User: The target is glucose-1-phosphate adenylyltransferase from Pentapetalae, possibly one domain of it.
Target sequence: MMPKYMQDTMMLGADYYETDAEVASLLAEGRVPIGIGENTKIKDCIIDKNARIGKNVVIANSAGIQEADRSLEGFYIRSGVTIILKNSVIQDGFVI
Starting binder, an antibody Fv with heavy chain (H:) and light chain (L:), each numbered straight through: VH: EVKLLESGPGLVQPSQTLSLTCTVSGFFDPQYAFSWVRQPPGKGLEWIAAILYYGNTRYNSALKSRLSINRDTSKSQVFLKMNSLQTEDTAIYFCTRSKPNSIFDYWGPGTMVTVSS VL: DIQMTQSPPSLSASLGDKVTITCQASQDINPGVAWYQQKPGKAPRQLIRYTDTLQLGTPSRFSGSGSGRDFSFSISNVASEDIASYYCLQYYSEATFGAGTKLEIK

Here is the predicted structure of the unmutated complex.
């Protein structure tokens, strides 16, 4: 199991959890479970409730973007901080 | 296989409220977002509104005061209302879907709306 | 508000030509643009996402490139089925399409 790395990041948690069987079913369908997938690296982020962040995701804002409204993709950037919206999905391998 | 089909009134009068329905057939994944995009005859594409995962809404800031987007997951439908119609609102209205990593990747065939006296 | 200046507004090509369409954003954008093809009387179809990533089913003669504010879309070996209007899209701040480029075969 590859570790996940988070730096300067706040998680607001979840309203419910998914059982191991539910997680396995979601993964078999190519969907993303609640939480943060393996080998994902996150920096300077606020993660709202029930966010579904996949495997091998990078949330680093390497371009140093100060403001963005990418809510159609499930996130904002405000003052350089990435804000992952409640109930949003960030697919495996996505880079912010 | 997902398919999107728009339906609406066709012809409406100025000042009336437009009501459009997008019916989603096939797999209705709560991880999809849906948008409305319009195209006046002979002109380009303009994004209007989106409904995201679990009901969050977004609107084109220039049109926001006149818009409402909603969905009914039990009927697999997405709805657009636009108040105070003007002739400039004459357009083909498209329903389009977004996946988490692909914006507007599937489109319905569109429905023509003519705003005329 | 981010404006997308798409050039040229229309383009006439011979079969087999290479054509290039550009979009310039009013500010730097990230991760880039998507490109759409709209044949007459049809809905748009996404060809490219994230500047250069081909969607499944997009022929390899289509390509995209760019960064910052400046983005390009090219069709090599233009074919008759490529007669369409082409649009770039940014979604870095809301969603804004370029004005479109109409491609004709002469």
């Amino acid at each position: 199991m590859m570790p996940k790395y988070m730096q300067d990041t706040m998680m607001l948690g979840a309203d419910y959890y998914e059982t191991d069987a539910e997680v396995a079913s979601l993964l078999a369908e190519g969907r993303v479970p609640i939480g943060i997938g393996e080998n994902t690296k996150i920096k300077d982020c606020i993660i709202d409730k029930n966010a579904r962040i996949g495997k091998n995701v990078v949330i680093a804002n390497s371009a140093g973007i100060q403001e963005a409204d990418r809510s159609l993709e499930g996130f904002y950037i405000r003052s350089g901080v990435t804000i992952i919206l409640k109930n949003s999905v960030i697919q495996d391998g996505f880079v912010i | 296989e997902v398919k999107l089909l728009e339906s609406g009134p066709g012809l409406v009068q100025p000042s009336q409220t437009l009501s459009l329905t997008c019916t989603v057939s096939g797999f209705f994944d709560p991880q999809y977002a849906f948008s409305w995009v319009r195209q006046p005859p002979g002109k380009g594409l303009e994004w209007i509104a989106a409904i995201l995962y679990y009901g969050n809404t977004r609107y084109n800031s220039a049109l926001k005061s006149r818009l409402s987007i909603n969905r009914d997951t039990s009927k697999s439908q997405v709805f657009l209302k636009m108040n105070s119609l003007q002739t400039e609102d004459t357009a083909i209205y498209f329903c389009t879907r977004s996946k988490p990593n692909s914006i507007f990747d599937y489109w319905g065939p569109g429905t023509m709306v003519t705003v005329s006296s | 508000d981010i404006q997308m200046t798409q050039s040229p507004p229309s383009l006439s090509a011979s079969l087999g030509d290479k054509v290039t369409i550009t979009c310039q954003a009013s500010q730097d954008i990230n991760p880039g643009v998507a490109w759409y093809q709209q044949k007459p009387g049809k809905a748009p179809r996404q060809l490219i996402r994230y500047t250069d990533t081909l969607q499944l089913g997009t022929p390899s003669r289509f390509s995209g490139s760019g960064s910052g504010r400046d983005f390009s879309f090219s069709i090599s070996n233009v074919a008759s089925e490529d007669i369409a209007s082409y649009y770039c899209l940014q979604y870095y701040s809301e969603a804004t399409f370029g004005a479109g480029t109409k491609l004709e075969i002469k």
Every structure and outcome discussed here is a model's prediction, not a laboratory measurement. The first step is H:P100N/L:G32V, in CDR-H3 and CDR-L1. What happens?

Reply: The pair is predicted to improve binding, so both edits carry forward into the new parent. Residues without a prefix belong to the target. H:Pro100 lay against Val89 and Gln91; H:Asn100 touches Gln91 and Phe94 instead. L:Gly32 had no steady contact, while L:Val32 rests on Arg70, a contact L:Pro31 gives up. H:Trp47 also gains Leu72. Valine's added bulk may help fill space beside Arg70, but the two edits came together, so neither can claim the gain.

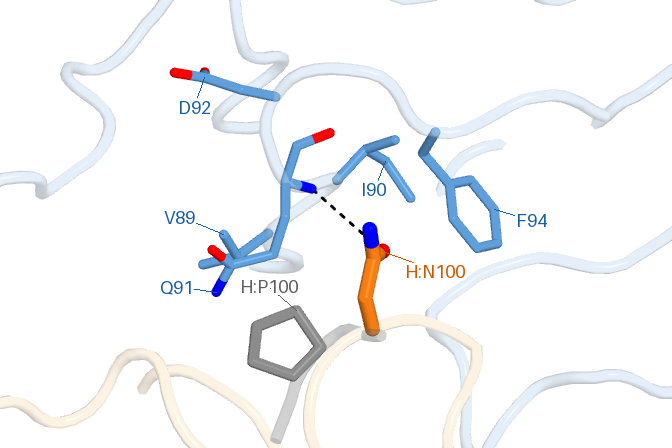
H:P100N, with the old side chain in gray, the new one in orange and target residues Val89, Ile90, Gln91, Asp92 and Phe94 in blue. Dashes in these pictures mark polar contacts in a single prediction; the description keeps to bonds found in a majority of the models.

User: Next, on that parent, H:L52F/L:Y91W puts larger aromatic rings in CDR-H2 and CDR-L3. Does the extra size matter?

Reply: The calculation sees almost no difference, and the parent stays as it was. H:Leu52 sat on Leu72; H:Phe52 reaches Ser71 as well. L:Tyr91 packed on Glu73, and L:Trp91 keeps that contact and adds a hydrogen bond to it. Against this, H:Trp47 loses Leu72 and H:Arg58 loses its packing on Ser71. Gains and losses may simply cancel.

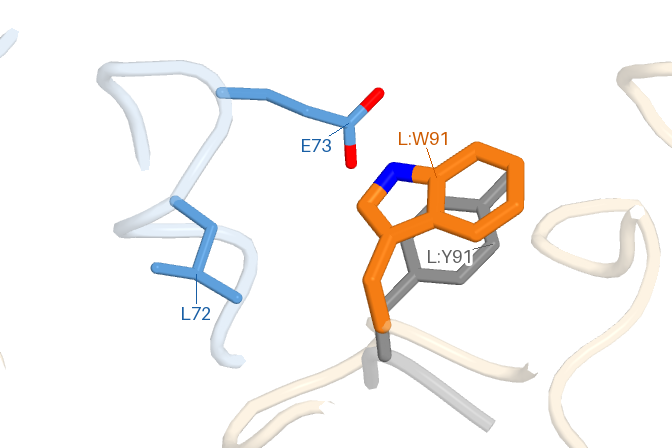
L:Y91W beside target residues Leu72 and Glu73.

User: What about H:Q31G/H:Y53W, which removes a side chain in CDR-H1 and enlarges one in CDR-H2?

Reply: This step is disfavored by the calculation, and the parent is kept. H:Gln31 packed on Arg31 and Val89, and its side chain hydrogen-bonded to the backbone of Val32. Glycine has no side chain to do this and only grazes Val89 and Gln91. H:Trp53 actually touches more than H:Tyr53 did, adding Glu73, Gly74 and Asn87 to Ser88 and Val89. The loss at H:31 may outweigh that, though the edits were not separated.

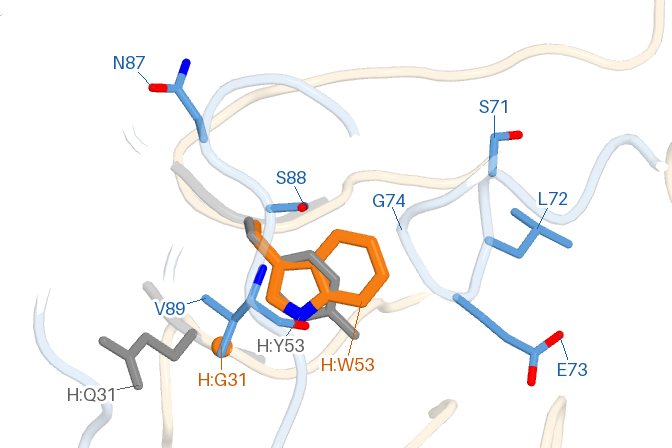
H:Y53W and H:Q31G near target residues Ser71, Leu72, Glu73, Gly74, Asn87, Ser88 and Val89.

User: And H:Y53I alone, with an aliphatic side chain in CDR-H2?

Reply: The predicted effect is negative, so the parent again stands. H:Tyr53 packed on Ser88 and Val89, whereas H:Ile53 makes only slight contact with Asn87 and Val89. H:Asn100 picks up a hydrogen bond to the backbone of Val89 and packing on Ile90, evidently not enough to compensate. Losing the broad aromatic ring is a likely reason.

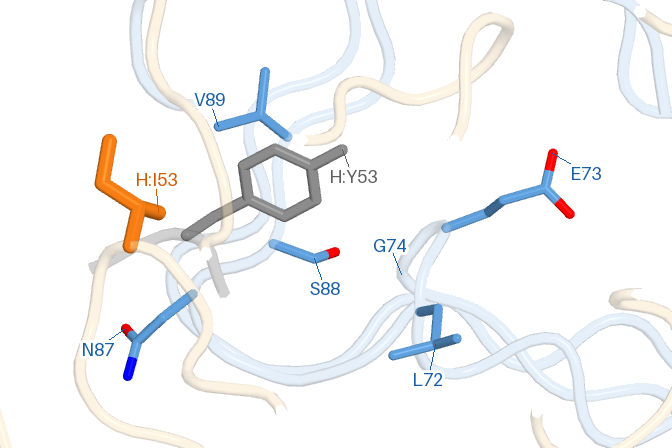
H:Y53I with target residues Leu72, Glu73, Gly74, Asn87, Ser88 and Val89.

User: Now H:F28Y, which adds a hydroxyl to a CDR-H1 ring. What does the model make of it?

Reply: The modelled interface improves, and H:Tyr28 joins the parent. H:Phe28 had no steady target contact; H:Tyr28 hydrogen-bonds to Arg31 through its backbone, not its new hydroxyl. Meanwhile H:Trp47 loses Leu72 and H:Tyr54 loses a hydrogen bond to Arg52. The contacts therefore don't fully explain the gain, although a more polar ring may suit a spot beside a charged arginine.

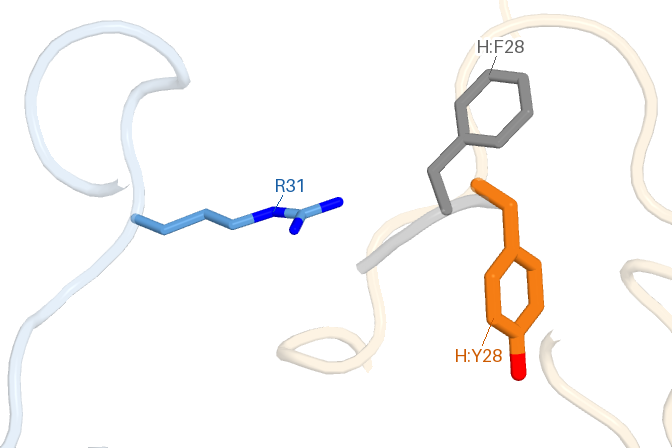
H:F28Y beside target residue Arg31.

User: One residue earlier in the same loop, H:F27M swaps an aromatic ring for a flexible chain. Better or worse?

Reply: Neither: it is computed to be about neutral, and the parent is unchanged. H:Phe27 packed on Arg31, and H:Met27 has no steady target contact. L:Asn30 gains packing on Ile65. The contact at H:27 therefore seems to contribute little.

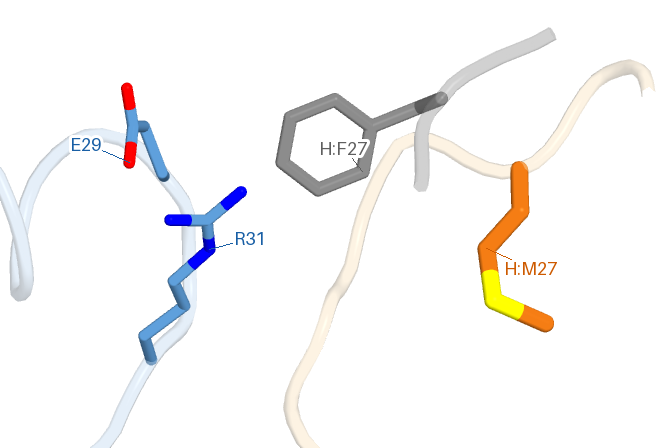
H:F27M near target residues Glu29 and Arg31.

User: H:Y53E/H:Y54F/H:N56V rewrites much of CDR-H2. How does that fare?

Reply: It is strongly disfavored by the calculation, and none of the three is kept. In the parent, H:Tyr53 packs on Ser88 and Val89, H:Tyr54 on Arg52, Asn87 and Val89, and the side chain of H:Asn56 hydrogen-bonds to the backbone of Lys86. With the edits, the model can't place the binder reliably, so there are no new contacts to read. Valine can't replace the hydrogen bond from H:Asn56, which may be part of the problem, but the three edits can't be told apart.

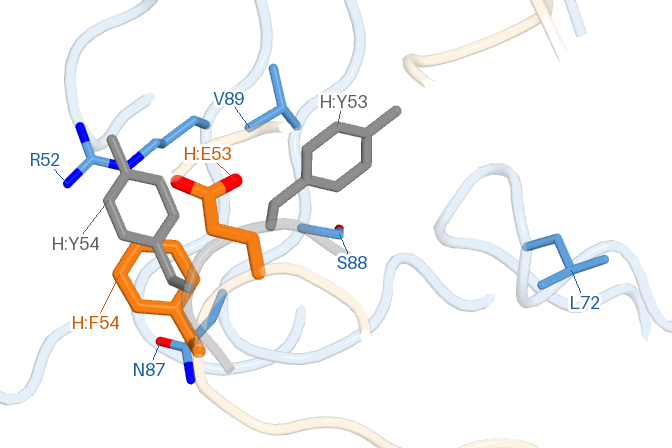
H:Y54F and H:Y53E with target residues Arg52, Leu72, Asn87, Ser88 and Val89.

User: Over in CDR-L3, L:E94G removes a charged side chain. What follows?

Reply: The edit is computed to be favorable, and L:Gly94 enters the parent. L:Glu94 made only marginal contact with Leu72; L:Gly94 lies lightly against Asp69 and Leu72. H:Asn100 also gains packing on Ile90. Removing a negative charge close to the acidic Asp69 may be what helps, since little contact was at stake.

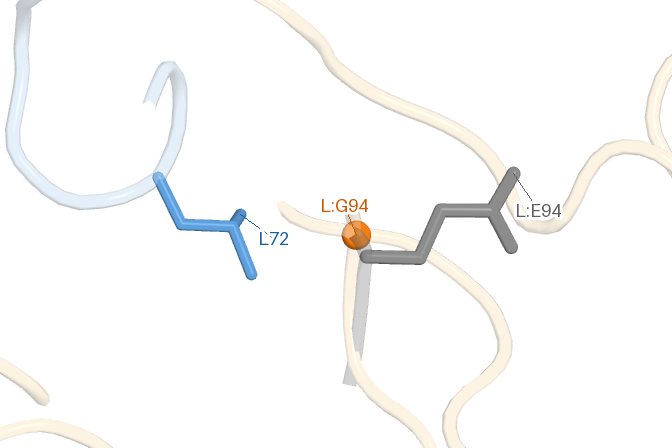
L:E94G near target residue Leu72.

User: Then L:Y50N, a smaller polar residue in CDR-L2?

Reply: It is predicted to impair binding, so L:Tyr50 remains in the parent. That tyrosine hydrogen-bonds to Glu73 and packs on both Glu73 and Phe94. L:Asn50 has no steady target contact. Asparagine is polar too, but is probably too small to take over the tyrosine's role. Small shifts by H:Asn100 and L:Asn30 don't make up for it.

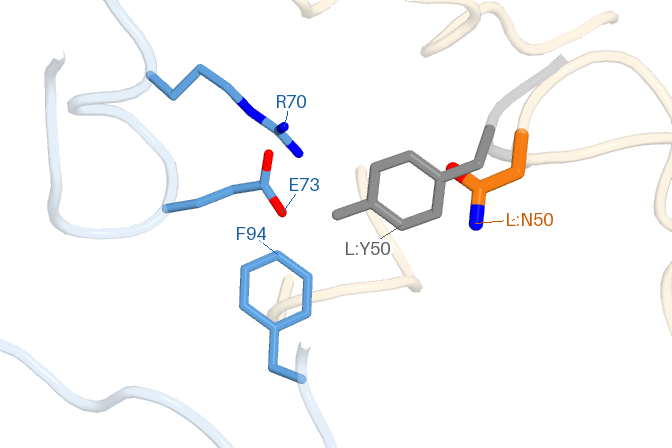
L:Y50N with target residues Arg70, Glu73 and Phe94.

User: Back in CDR-H1, H:Q31D places a negative charge near the target's arginines. Does it pay off?

Reply: As a single edit it is computed to be unfavorable, and the parent keeps H:Gln31. H:Asp31 forms salt bridges with Arg31 and Arg52 and still packs on Val89, but the glutamine's hydrogen bond to the backbone of Val32 is gone. Nearby, H:Tyr53 loses Val89 and H:Tyr54 loses Asn87, while H:Arg58 trades packing on Ser71 for a salt bridge with Asp69. The new charge pairs apparently don't cover these losses.

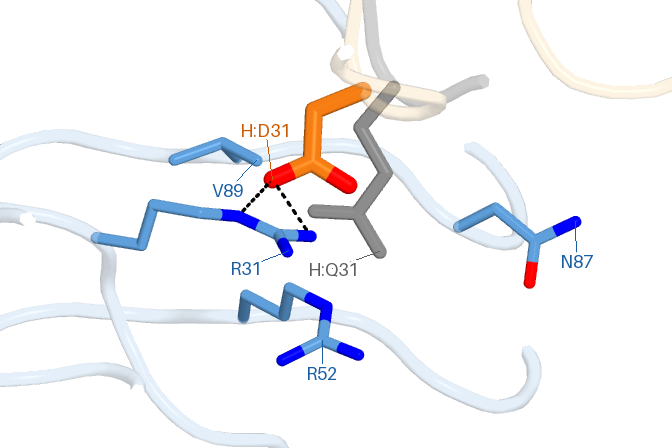
H:Q31D, with the old binder laid onto the new pose, near target residues Arg31, Arg52, Asn87 and Val89.

User: H:Y53F/L:Y92N comes next, removing a hydroxyl in CDR-H2 and a ring in CDR-L3. What is the result?

Reply: The modelled interface deteriorates, and the parent is retained. H:Phe53 keeps the tyrosine's packing on Ser88 and Val89. The larger change is at L:92: the tyrosine's side chain hydrogen-bonds to the backbone of Glu67 and packs on Ala68, and asparagine does neither, leaving only the backbone pairing with Asp69. That points toward L:92, but this step alone can't prove it.

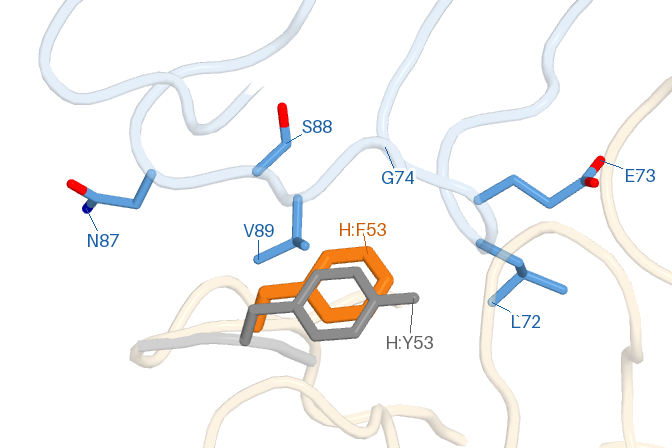
H:Y53F with target residues Leu72, Glu73, Gly74, Asn87, Ser88 and Val89.

User: How about H:Y53L/H:I103P, in CDR-H2 and CDR-H3?

Reply: The predicted effect is strongly negative, so neither edit is adopted. H:Leu53 holds Ser88 but loses Val89. H:Ile103 packed on Leu72 and Glu73, while H:Pro103 has no steady target contact. Contacts elsewhere go too, including L:Tyr50 packing on Glu73. Losing greasy contact with Leu72 may weigh heavily, though the two edits share the result.

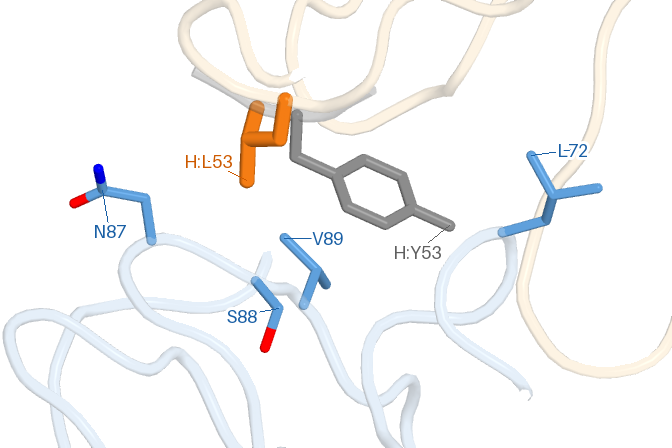
H:Y53L near target residues Leu72, Asn87, Ser88 and Val89.

User: L:Y50I returns to CDR-L2, this time with a greasy side chain. Any different from asparagine?

Reply: It is worse still: the calculation strongly disfavors it, and L:Tyr50 stays in the parent. As with asparagine, the contacts with Glu73 and Phe94 disappear. Isoleucine's side chain can't hydrogen-bond to Glu73 at all, which may be why it falls further.

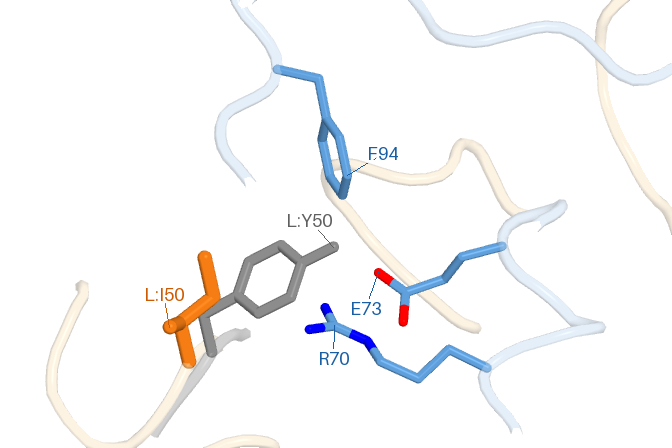
L:Y50I with target residues Arg70, Glu73 and Phe94.

User: And the triple edit H:Q31E/H:L52T/L:V32K?

Reply: Binding is predicted to be greatly impaired, and the parent is untouched. H:Glu31 keeps the hydrogen bond to the Val32 backbone and packing on Val89, but not on Arg31. H:Thr52 loses Leu72. L:Lys32 gains a salt bridge with Glu73 yet sits close to Arg70, where like charges should repel. H:Asp29 also loses its salt bridge with Arg31. Which edit costs most is unresolved.

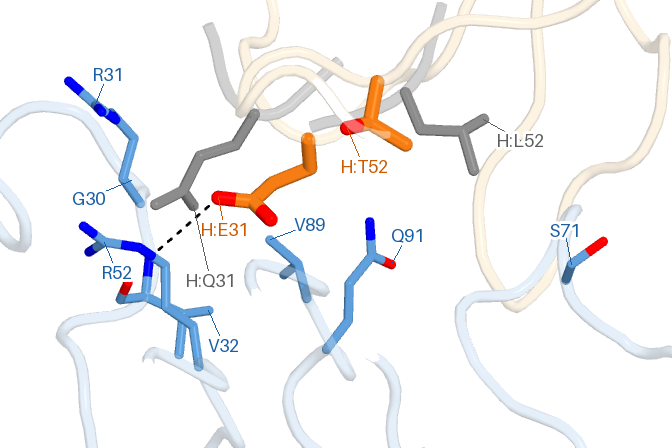
H:Q31E and H:L52T with target residues Gly30, Arg31, Val32, Arg52, Ser71, Val89 and Gln91.

User: What does L:Y92N do without a partner?

Reply: On its own it is still computed to be unfavorable, and L:Tyr92 is kept. The side-chain hydrogen bond to the backbone of Glu67 and the packing on Ala68 are lost again, while the backbone pairing with Asp69 survives. So L:Y92N is enough to account for a setback without H:Y53F. Asparagine is probably too short to replace the tyrosine.

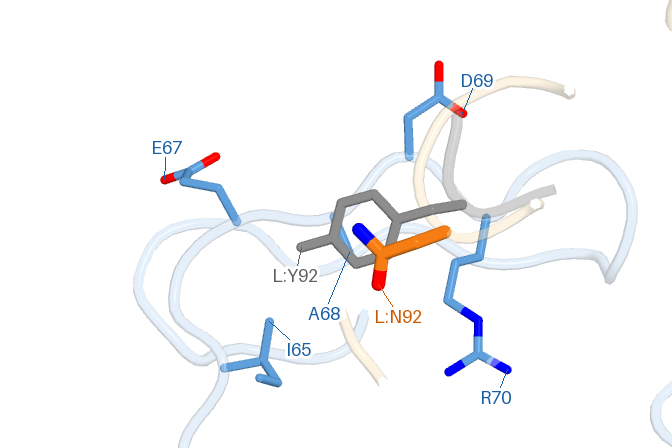
L:Y92N near target residues Ile65, Glu67, Ala68, Asp69 and Arg70.

User: Now H:Q31D/H:Y54G/H:R58K, combining the earlier aspartate with two CDR-H2 edits. Where does that land?

Reply: This combination is favored by the calculation, and all three edits become part of the parent. H:Asp31 pairs with Arg31 and packs on Val89. H:Gly54 barely meets Lys86 and Asn87, where H:Tyr54 had packed on Arg52 and Asn87. H:Arg58 contacted Ser71 and Leu72; H:Lys58 instead forms a salt bridge with Asp69. H:Tyr53 now hydrogen-bonds to the backbone of Leu72, though H:Asp29 loses Arg31. Since H:Q31D alone was unfavorable, the benefit must depend on its companions, perhaps through the new opposite-charge pair at Asp69.

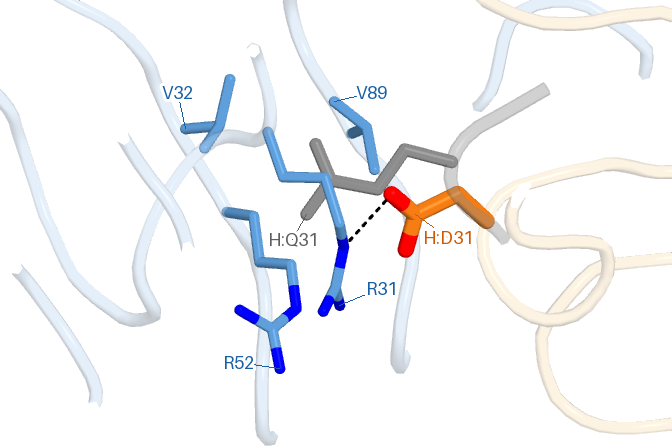
H:Q31D with target residues Arg31, Val32, Arg52 and Val89.

User: Which design is best overall, and what does this target want from a binder?

Reply: The best is this latest parent, carrying H:F28Y/H:Q31D/H:Y54G/H:R58K/H:P100N and L:G32V/L:E94G. It is predicted to be far better than the start.
Final binder: VH: EVKLLESGPGLVQPSQTLSLTCTVSGFYDPDYAFSWVRQPPGKGLEWIAAILYGGNTKYNSALKSRLSINRDTSKSQVFLKMNSLQTEDTAIYFCTRSKNNSIFDYWGPGTMVTVSS VL: DIQMTQSPPSLSASLGDKVTITCQASQDINPVVAWYQQKPGKAPRQLIRYTDTLQLGTPSRFSGSGSGRDFSFSISNVASEDIASYYCLQYYSGATFGAGTKLEIK

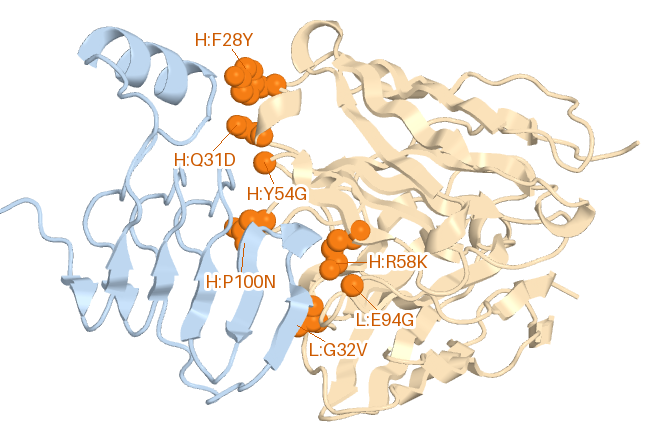
The whole final complex, with the target in pale blue, the binder in pale orange and the side chains changed from the start as orange spheres.

The predictions favor tyrosine at L:50, touching Glu73 and Phe94, and at L:92, reaching Glu67 and Ala68; smaller or aliphatic replacements tested there lose out. Tyrosine also looks best kept at H:53, against Leu72, Glu73 and Ser88: isoleucine alone is unfavorable, while the other replacements were tested only in company. Greasy side chains at H:52 and H:103 suit Leu72, though the evidence against threonine and proline comes from combined edits.

Charge needs context. Aspartate at H:31 faces Arg31 but is favored only alongside H:Gly54 and H:Lys58, the latter pairing with Asp69. At L:94, glycine is preferred to a negative charge near Asp69. At L:32, valine beside Arg70 appears in a favorable pair, and lysine in an unfavorable triple. The modelled pattern, then, is to keep the tyrosines, cover Leu72 with greasy side chains, and avoid charges that face their own kind.